The target is a phage tail protein from Pseudomonas, possibly a single domain of it, with the sequence: MAISINYAQSTSTGTITVGGTGAAPNTVLNLQQANTGYLYGQMTSSYDGSFAGTFAGIPSGTRQDLAIYDITISRYTPYYYVDVR

The starting binder is a nanobody of 121 residues: QVQLVESGGGLVQAGGSLRLSCAASGFTFKYYDMRWYRQAPGKEREWVAAIDPLGRSTYYADSVKGRFTISRDNAKNTVYLQMNSLKPEDTAVYYCNVFVLRRGRGSAEYWGQGTQVTVSA

Residues are numbered sequentially along each chain, without an antibody numbering scheme. The site on the target combines polar strand residues (N30, Q32, Q42, S74), tyrosines (Y69, Y76, Y79), the aliphatic I71 and a loop running from A34 to L39. In the binder's CDR1, Y31 lies against this loop, while D33 and R35 form hydrogen bonds with target N30 and Y69, respectively. CDR2 covers target N30, L39, Q42 and I71, and CDR3 extends across the tyrosines. All structures and effects described here are predictions from a model, and none has been tested experimentally.

Relative to the starting design, the first candidate, R105F/S107G, weakens the predicted association with the target. Before mutation, R105 in CDR3 only grazes target Y79, and S107 rests against target Y76. Glycine removes the latter side chain and may loosen the loop, while phenylalanine replaces a charge with a hydrophobic ring. The candidate cannot be placed reliably on the target, however, so the cause is unresolved, and the starting design is retained.

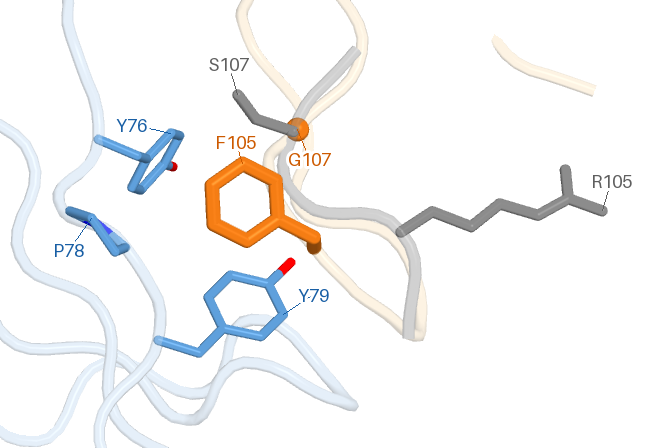
R105F/S107G near target Y76, P78 and Y79, with old side chains in gray, new ones in orange and target residues in blue. Here and below, any dashes link polar atoms that lie close in one sampled model; only those that persist from model to model count as bonds in the text.

With F99N in place, the binder is predicted to outbind the starting design. F99 in CDR3 lies against target Y69 and Y76. Asparagine preserves those contacts and adds hydrogen bonds to Y69 and to the backbone of target S74. This part of the site thus seems to reward a polar partner, which a phenyl ring cannot supply. F99N is carried forward.

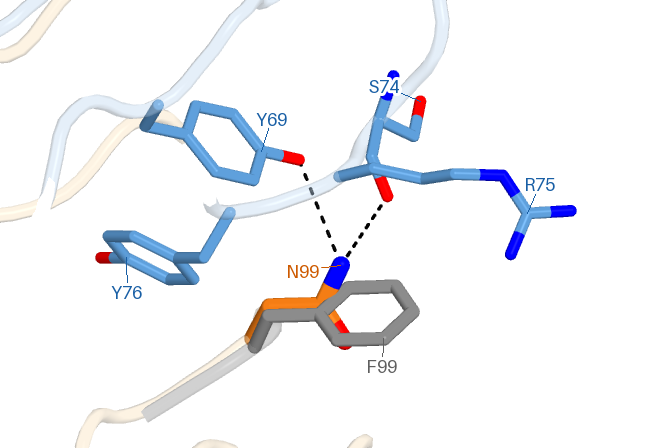
F99N with target Y69, S74, R75 and Y76.

The next candidate is Y31L/I51Q, which severely hurts modelled binding. Binder Y31 lies against target G37 and Y38 and bonds through its backbone to target Q32, whereas I51 makes only marginal contact with target I71. No dependable arrangement of the mutant complex emerges. Losing the aromatic ring is a plausible cause, but a polar residue at 51 could also disturb the base of CDR2. Neither mutation is kept.

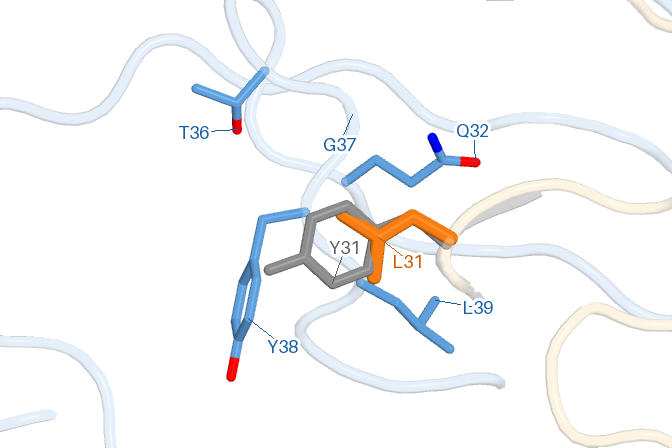
Y31L beside target Q32 and the loop from T36 to L39.

In a word, the predicted outcome of D33N is worse. Like aspartate, asparagine at this CDR1 position forms a hydrogen bond with target N30 and sits against target Y69 and I71. The difference appears nearby, where binder N99 loses its hydrogen bond to Y69. The negative charge may help organize the polar groups around that tyrosine, and D33 stays.

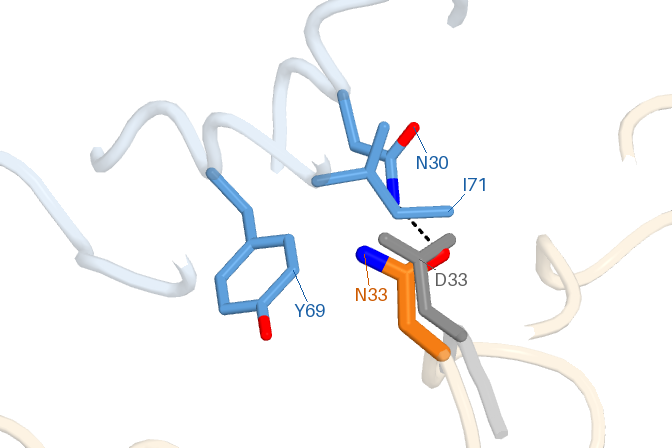
D33N with target N30, Y69 and I71.

For D52T/L101V, the computed affinity is far lower than that of the best design so far. D52 in CDR2 forms a hydrogen bond with target Q42, and L101 in CDR3 nestles among target Q32, A34, A67, Y76 and Y79. Both replacements branch close to the backbone and may fall short of these partners. The candidate has no reliable bound structure in which to check this, and it is set aside.

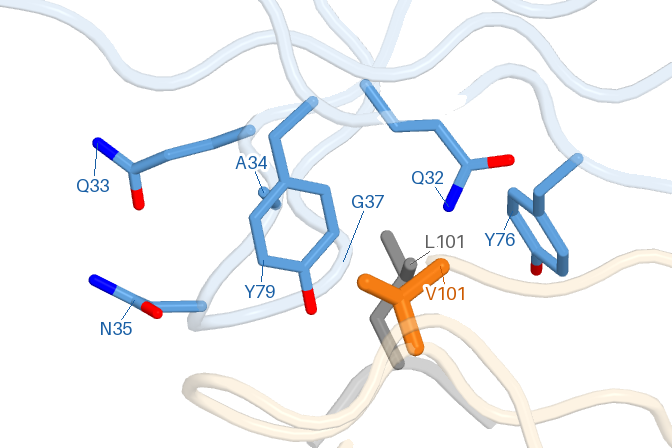
L101V among target Q32, A34, G37, Y76 and Y79.

The binder bearing G106P/S107A is predicted to underperform the best design so far. The backbone hydrogen bond from G106 to target Y79 disappears, leaving proline in glancing contact, although the backbone of binder R105 now bonds to Y79. Alanine at 107 maintains the contact with target Y76. Proline may restrict the loop unfavorably, but the mutations are not tested separately, and the pair is discarded.

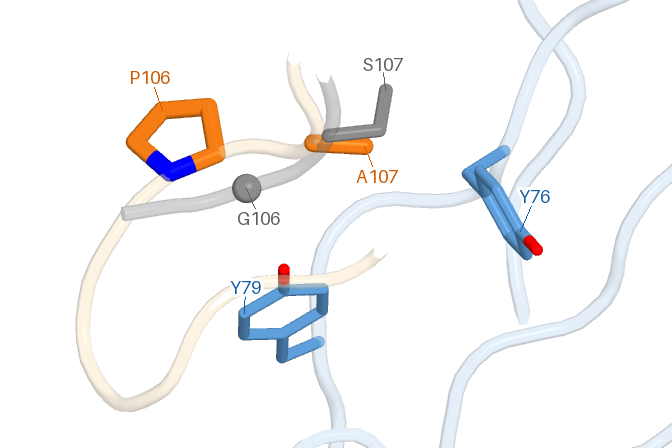
G106P/S107A with target Y76 and Y79.

Relative to the best design so far, R103G strengthens the modelled association. The arginine in CDR3 merely brushes target N35. With glycine, the main chain forms hydrogen bonds to the backbone of target A34 and to target Y79. Removing a long, little-used side chain probably lets the loop settle closer to the surface. R103G joins F99N in the design.

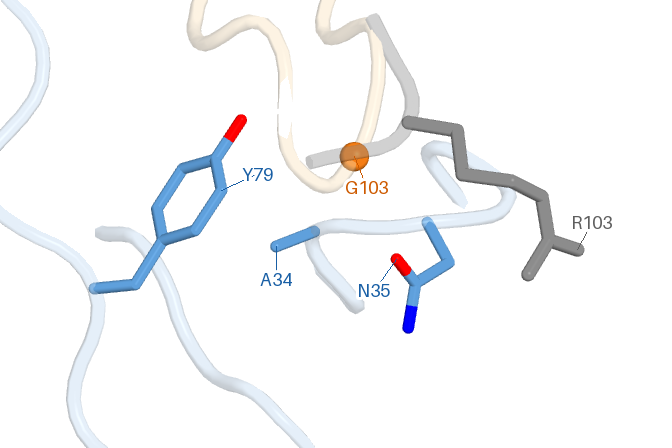
R103G near target A34, N35 and Y79.

With S57I/S107F in place, the binder is expected to fall far short of the best design so far. Isoleucine turns a faint contact with target V28 into real packing, and phenylalanine reaches target R75 as well as Y76. Meanwhile, binder G103 loses its main-chain bond to target A34. The added bulk may shift CDR3 at a cost that the new packing cannot repay, and neither mutation is adopted.

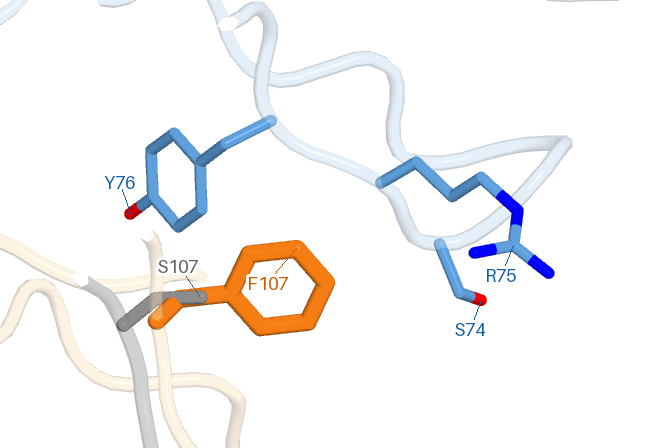
S107F with target S74, R75 and Y76.

The pair N99D/R102I helps predicted binding. Aspartate at 99 keeps both the hydrogen bond and the packing that asparagine makes with target Y69. R102 only skims target A34 and Y79, and isoleucine has no persistent contact there. Elsewhere, binder L101 loses touch with target A67, and G103 loses its backbone bond to A34. These contacts do not explain the gain, though they show that the A34 bond is dispensable. Both mutations are carried forward.

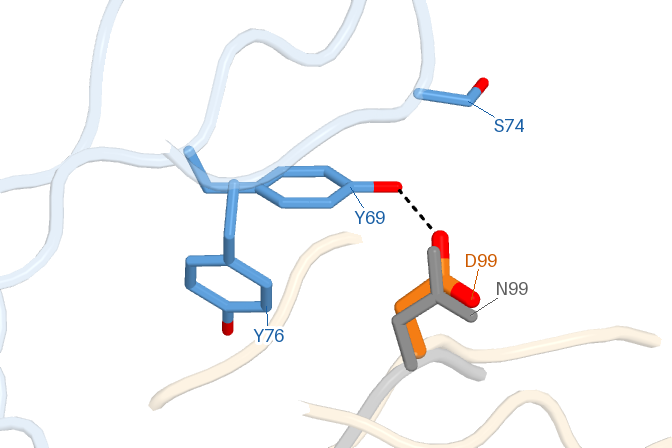
N99D with target Y69, S74 and Y76.

Summed up in a word, the prediction for Y59P/S107A is better. Proline takes over the tyrosine's contact with target I71, and alanine, like serine, rests on target Y76. Around them, binder D52 gains packing against target V28 and binder L54 against target Q42, while R35 exchanges a hydrogen bond to target S74 for packing. The smaller side chains may let the binder seat itself differently, although neither can be credited alone. Both are kept, and the presence of S107A here points to G106P as the likelier liability in the earlier pair.

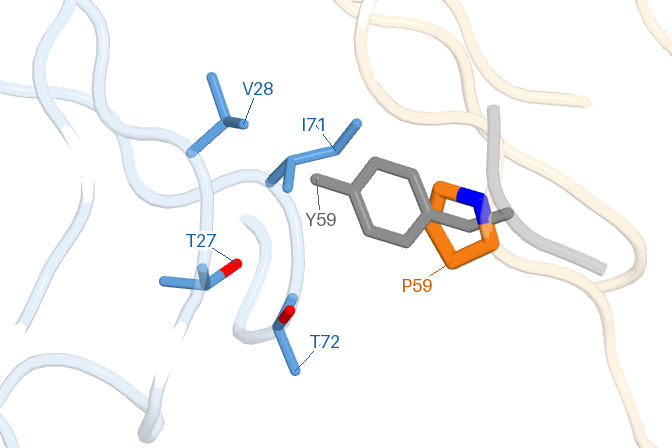
Y59P near target T27, V28, I71 and T72.

The Y31V candidate has a much lower computed affinity than the best design so far. Valine retains the backbone hydrogen bond to target Q32 and the contact with target L39, but no longer reaches G37 or Y38. Binder L101 also loses contact with G37. This isolated mutation suggests that the broad tyrosine ring is needed to cover the target loop.

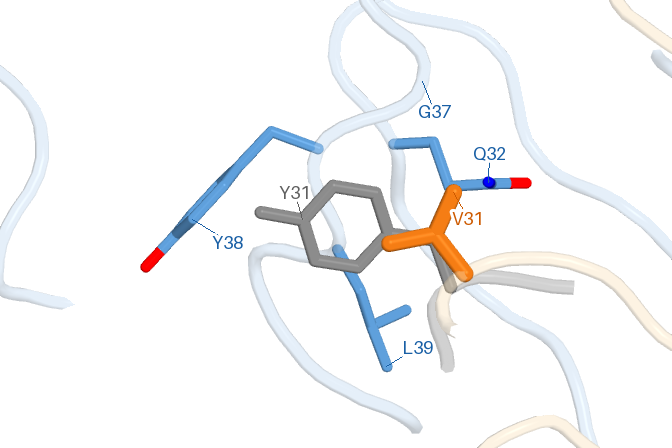
Y31V with target Q32, G37, Y38 and L39.

The binder bearing P53G falls well behind the best design so far in predicted binding. Proline in CDR2 fits against target N30 and L39, whereas glycine makes only a fleeting contact with target Q42. Binder L54 comes to lie on L39, evidently without compensating. Glycine removes nonpolar surface and frees the backbone, and either effect could contribute. P53 is retained.

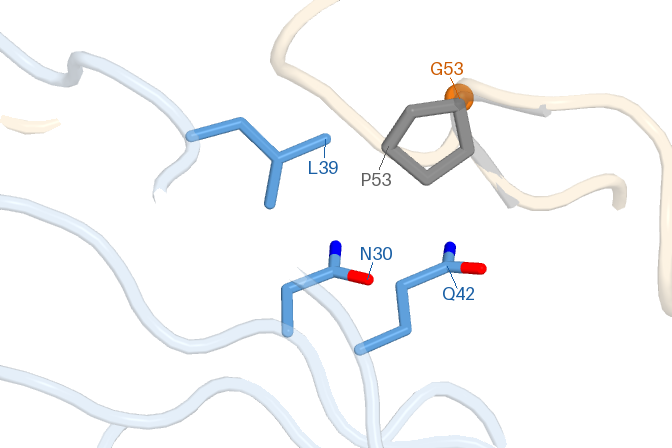
P53G with target N30, L39 and Q42.

Relative to the best design so far, D52S greatly weakens the predicted association. Aspartate lies against target V28 and forms a hydrogen bond with target Q42, while serine scarcely reaches V28, Q42 or I71. The contact between binder L54 and Q42 is lost too. A short hydroxyl side chain appears unable to replace the carboxylate, a reading consistent with the earlier candidate containing D52T. D52 remains.

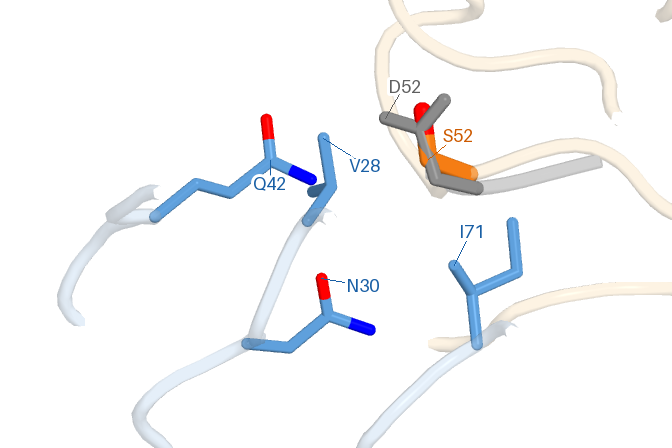
D52S among target V28, N30, Q42 and I71.

With Y31R/G103I in place, the binder is predicted to perform far below the best design so far. The mutations remove the ring that covers target G37, Y38 and L39 and put a branched side chain where glycine lightly touches target A34, N35 and Y79. Arginine may fit the loop poorly, and isoleucine may crowd CDR3, but the model yields no trustworthy placement to distinguish these possibilities. The pair is dropped.

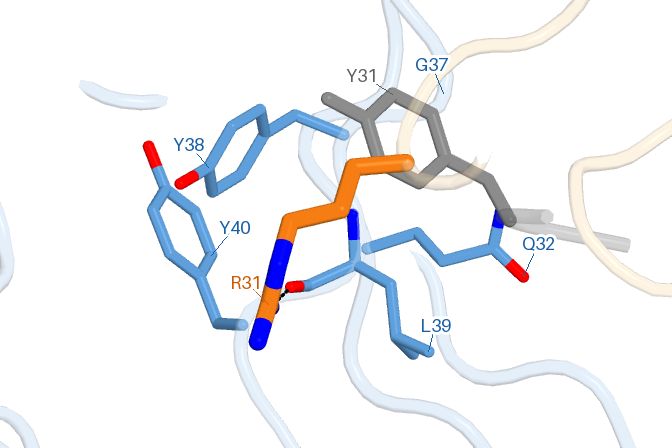
Y31R beside target Q32 and the segment from G37 to Y40.

The mutation P53V leaves modelled binding essentially unchanged. Valine keeps the contact with target L39 and lies against Q42 in place of N30. Binder G104 gains a backbone hydrogen bond to target Y79, while D52 loses its packing on target V28. Set beside P53G, this result suggests that a compact nonpolar side chain matters more at 53 than the proline ring itself. With no clear advantage to valine, proline stays.

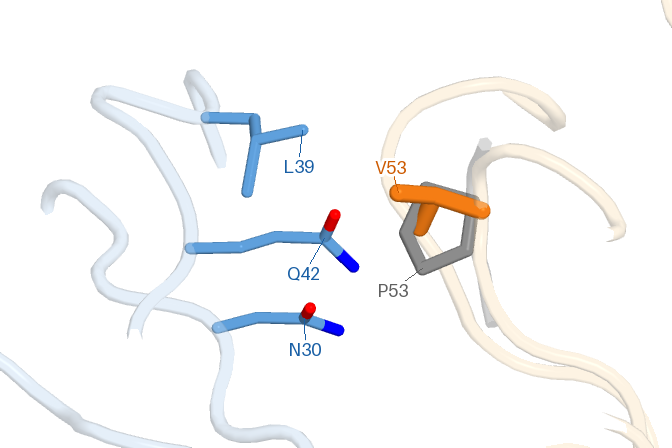
P53V with target N30, L39 and Q42.

In a word, Y31S/Y32F is predicted to be worse. Serine preserves the backbone bond to target Q32 but gives up the packing on G37, Y38 and L39. Binder Y32 has only tenuous contacts, and its phenylalanine replacement settles against target Y76. That contact might explain why the penalty is milder than for Y31V, although Y32F is not examined alone. Neither mutation is retained.

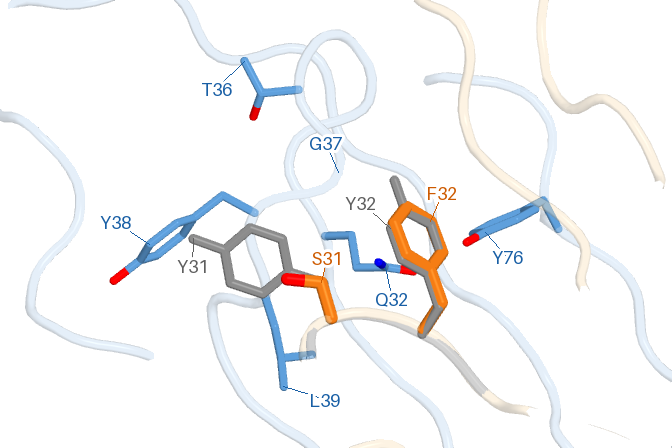
Y31S/Y32F with target Q32, T36, G37, Y38, L39 and Y76.

The best design overall carries Y59P/F99D/R102I/R103G/S107A. It is predicted to bind far better than the starting nanobody, and its interface is modelled with confidence. Its sequence is: QVQLVESGGGLVQAGGSLRLSCAASGFTFKYYDMRWYRQAPGKEREWVAAIDPLGRSTPYADSVKGRFTISRDNAKNTVYLQMNSLKPEDTAVYYCNVDVLIGGRGAAEYWGQGTQVTVSA

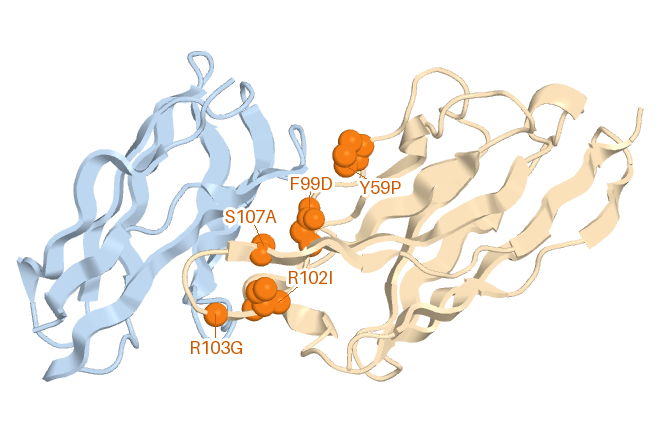
The whole final complex, with the target in pale blue, the binder in pale orange and the side chains that differ from the start as orange spheres.

Taken together, the predictions favor a binder that covers the target's G37 to L39 loop with a broad aromatic side chain at position 31, supported by a compact nonpolar residue, proline or valine, at 53. They favor aspartate at binder positions 33 and 52, facing the amides of target N30 and Q42, and a small hydrogen-bonding residue, asparagine or aspartate, at 99 beside target Y69. Leucine at 101 bridges the target loop and Y76 and Y79, and appears worth preserving, although its only replacement comes in a pair. Small residues seem to suit much of the remaining CDR3 contact surface, with glycine at 103 and, on the evidence of paired mutations, glycine at 106 and alanine or serine at 107. Target I71 does not appear to need an aromatic partner at binder position 59.

The changes to avoid, by the same predictions, are replacing the ring at 31, neutralizing 33, shortening 52 and removing the side chain at 53. Proline at 106 and bulk at 107 are probably also unfavorable. Extra packing does not by itself ensure stronger predicted binding at this site, where side chains of suitable size and polarity appear to count for more.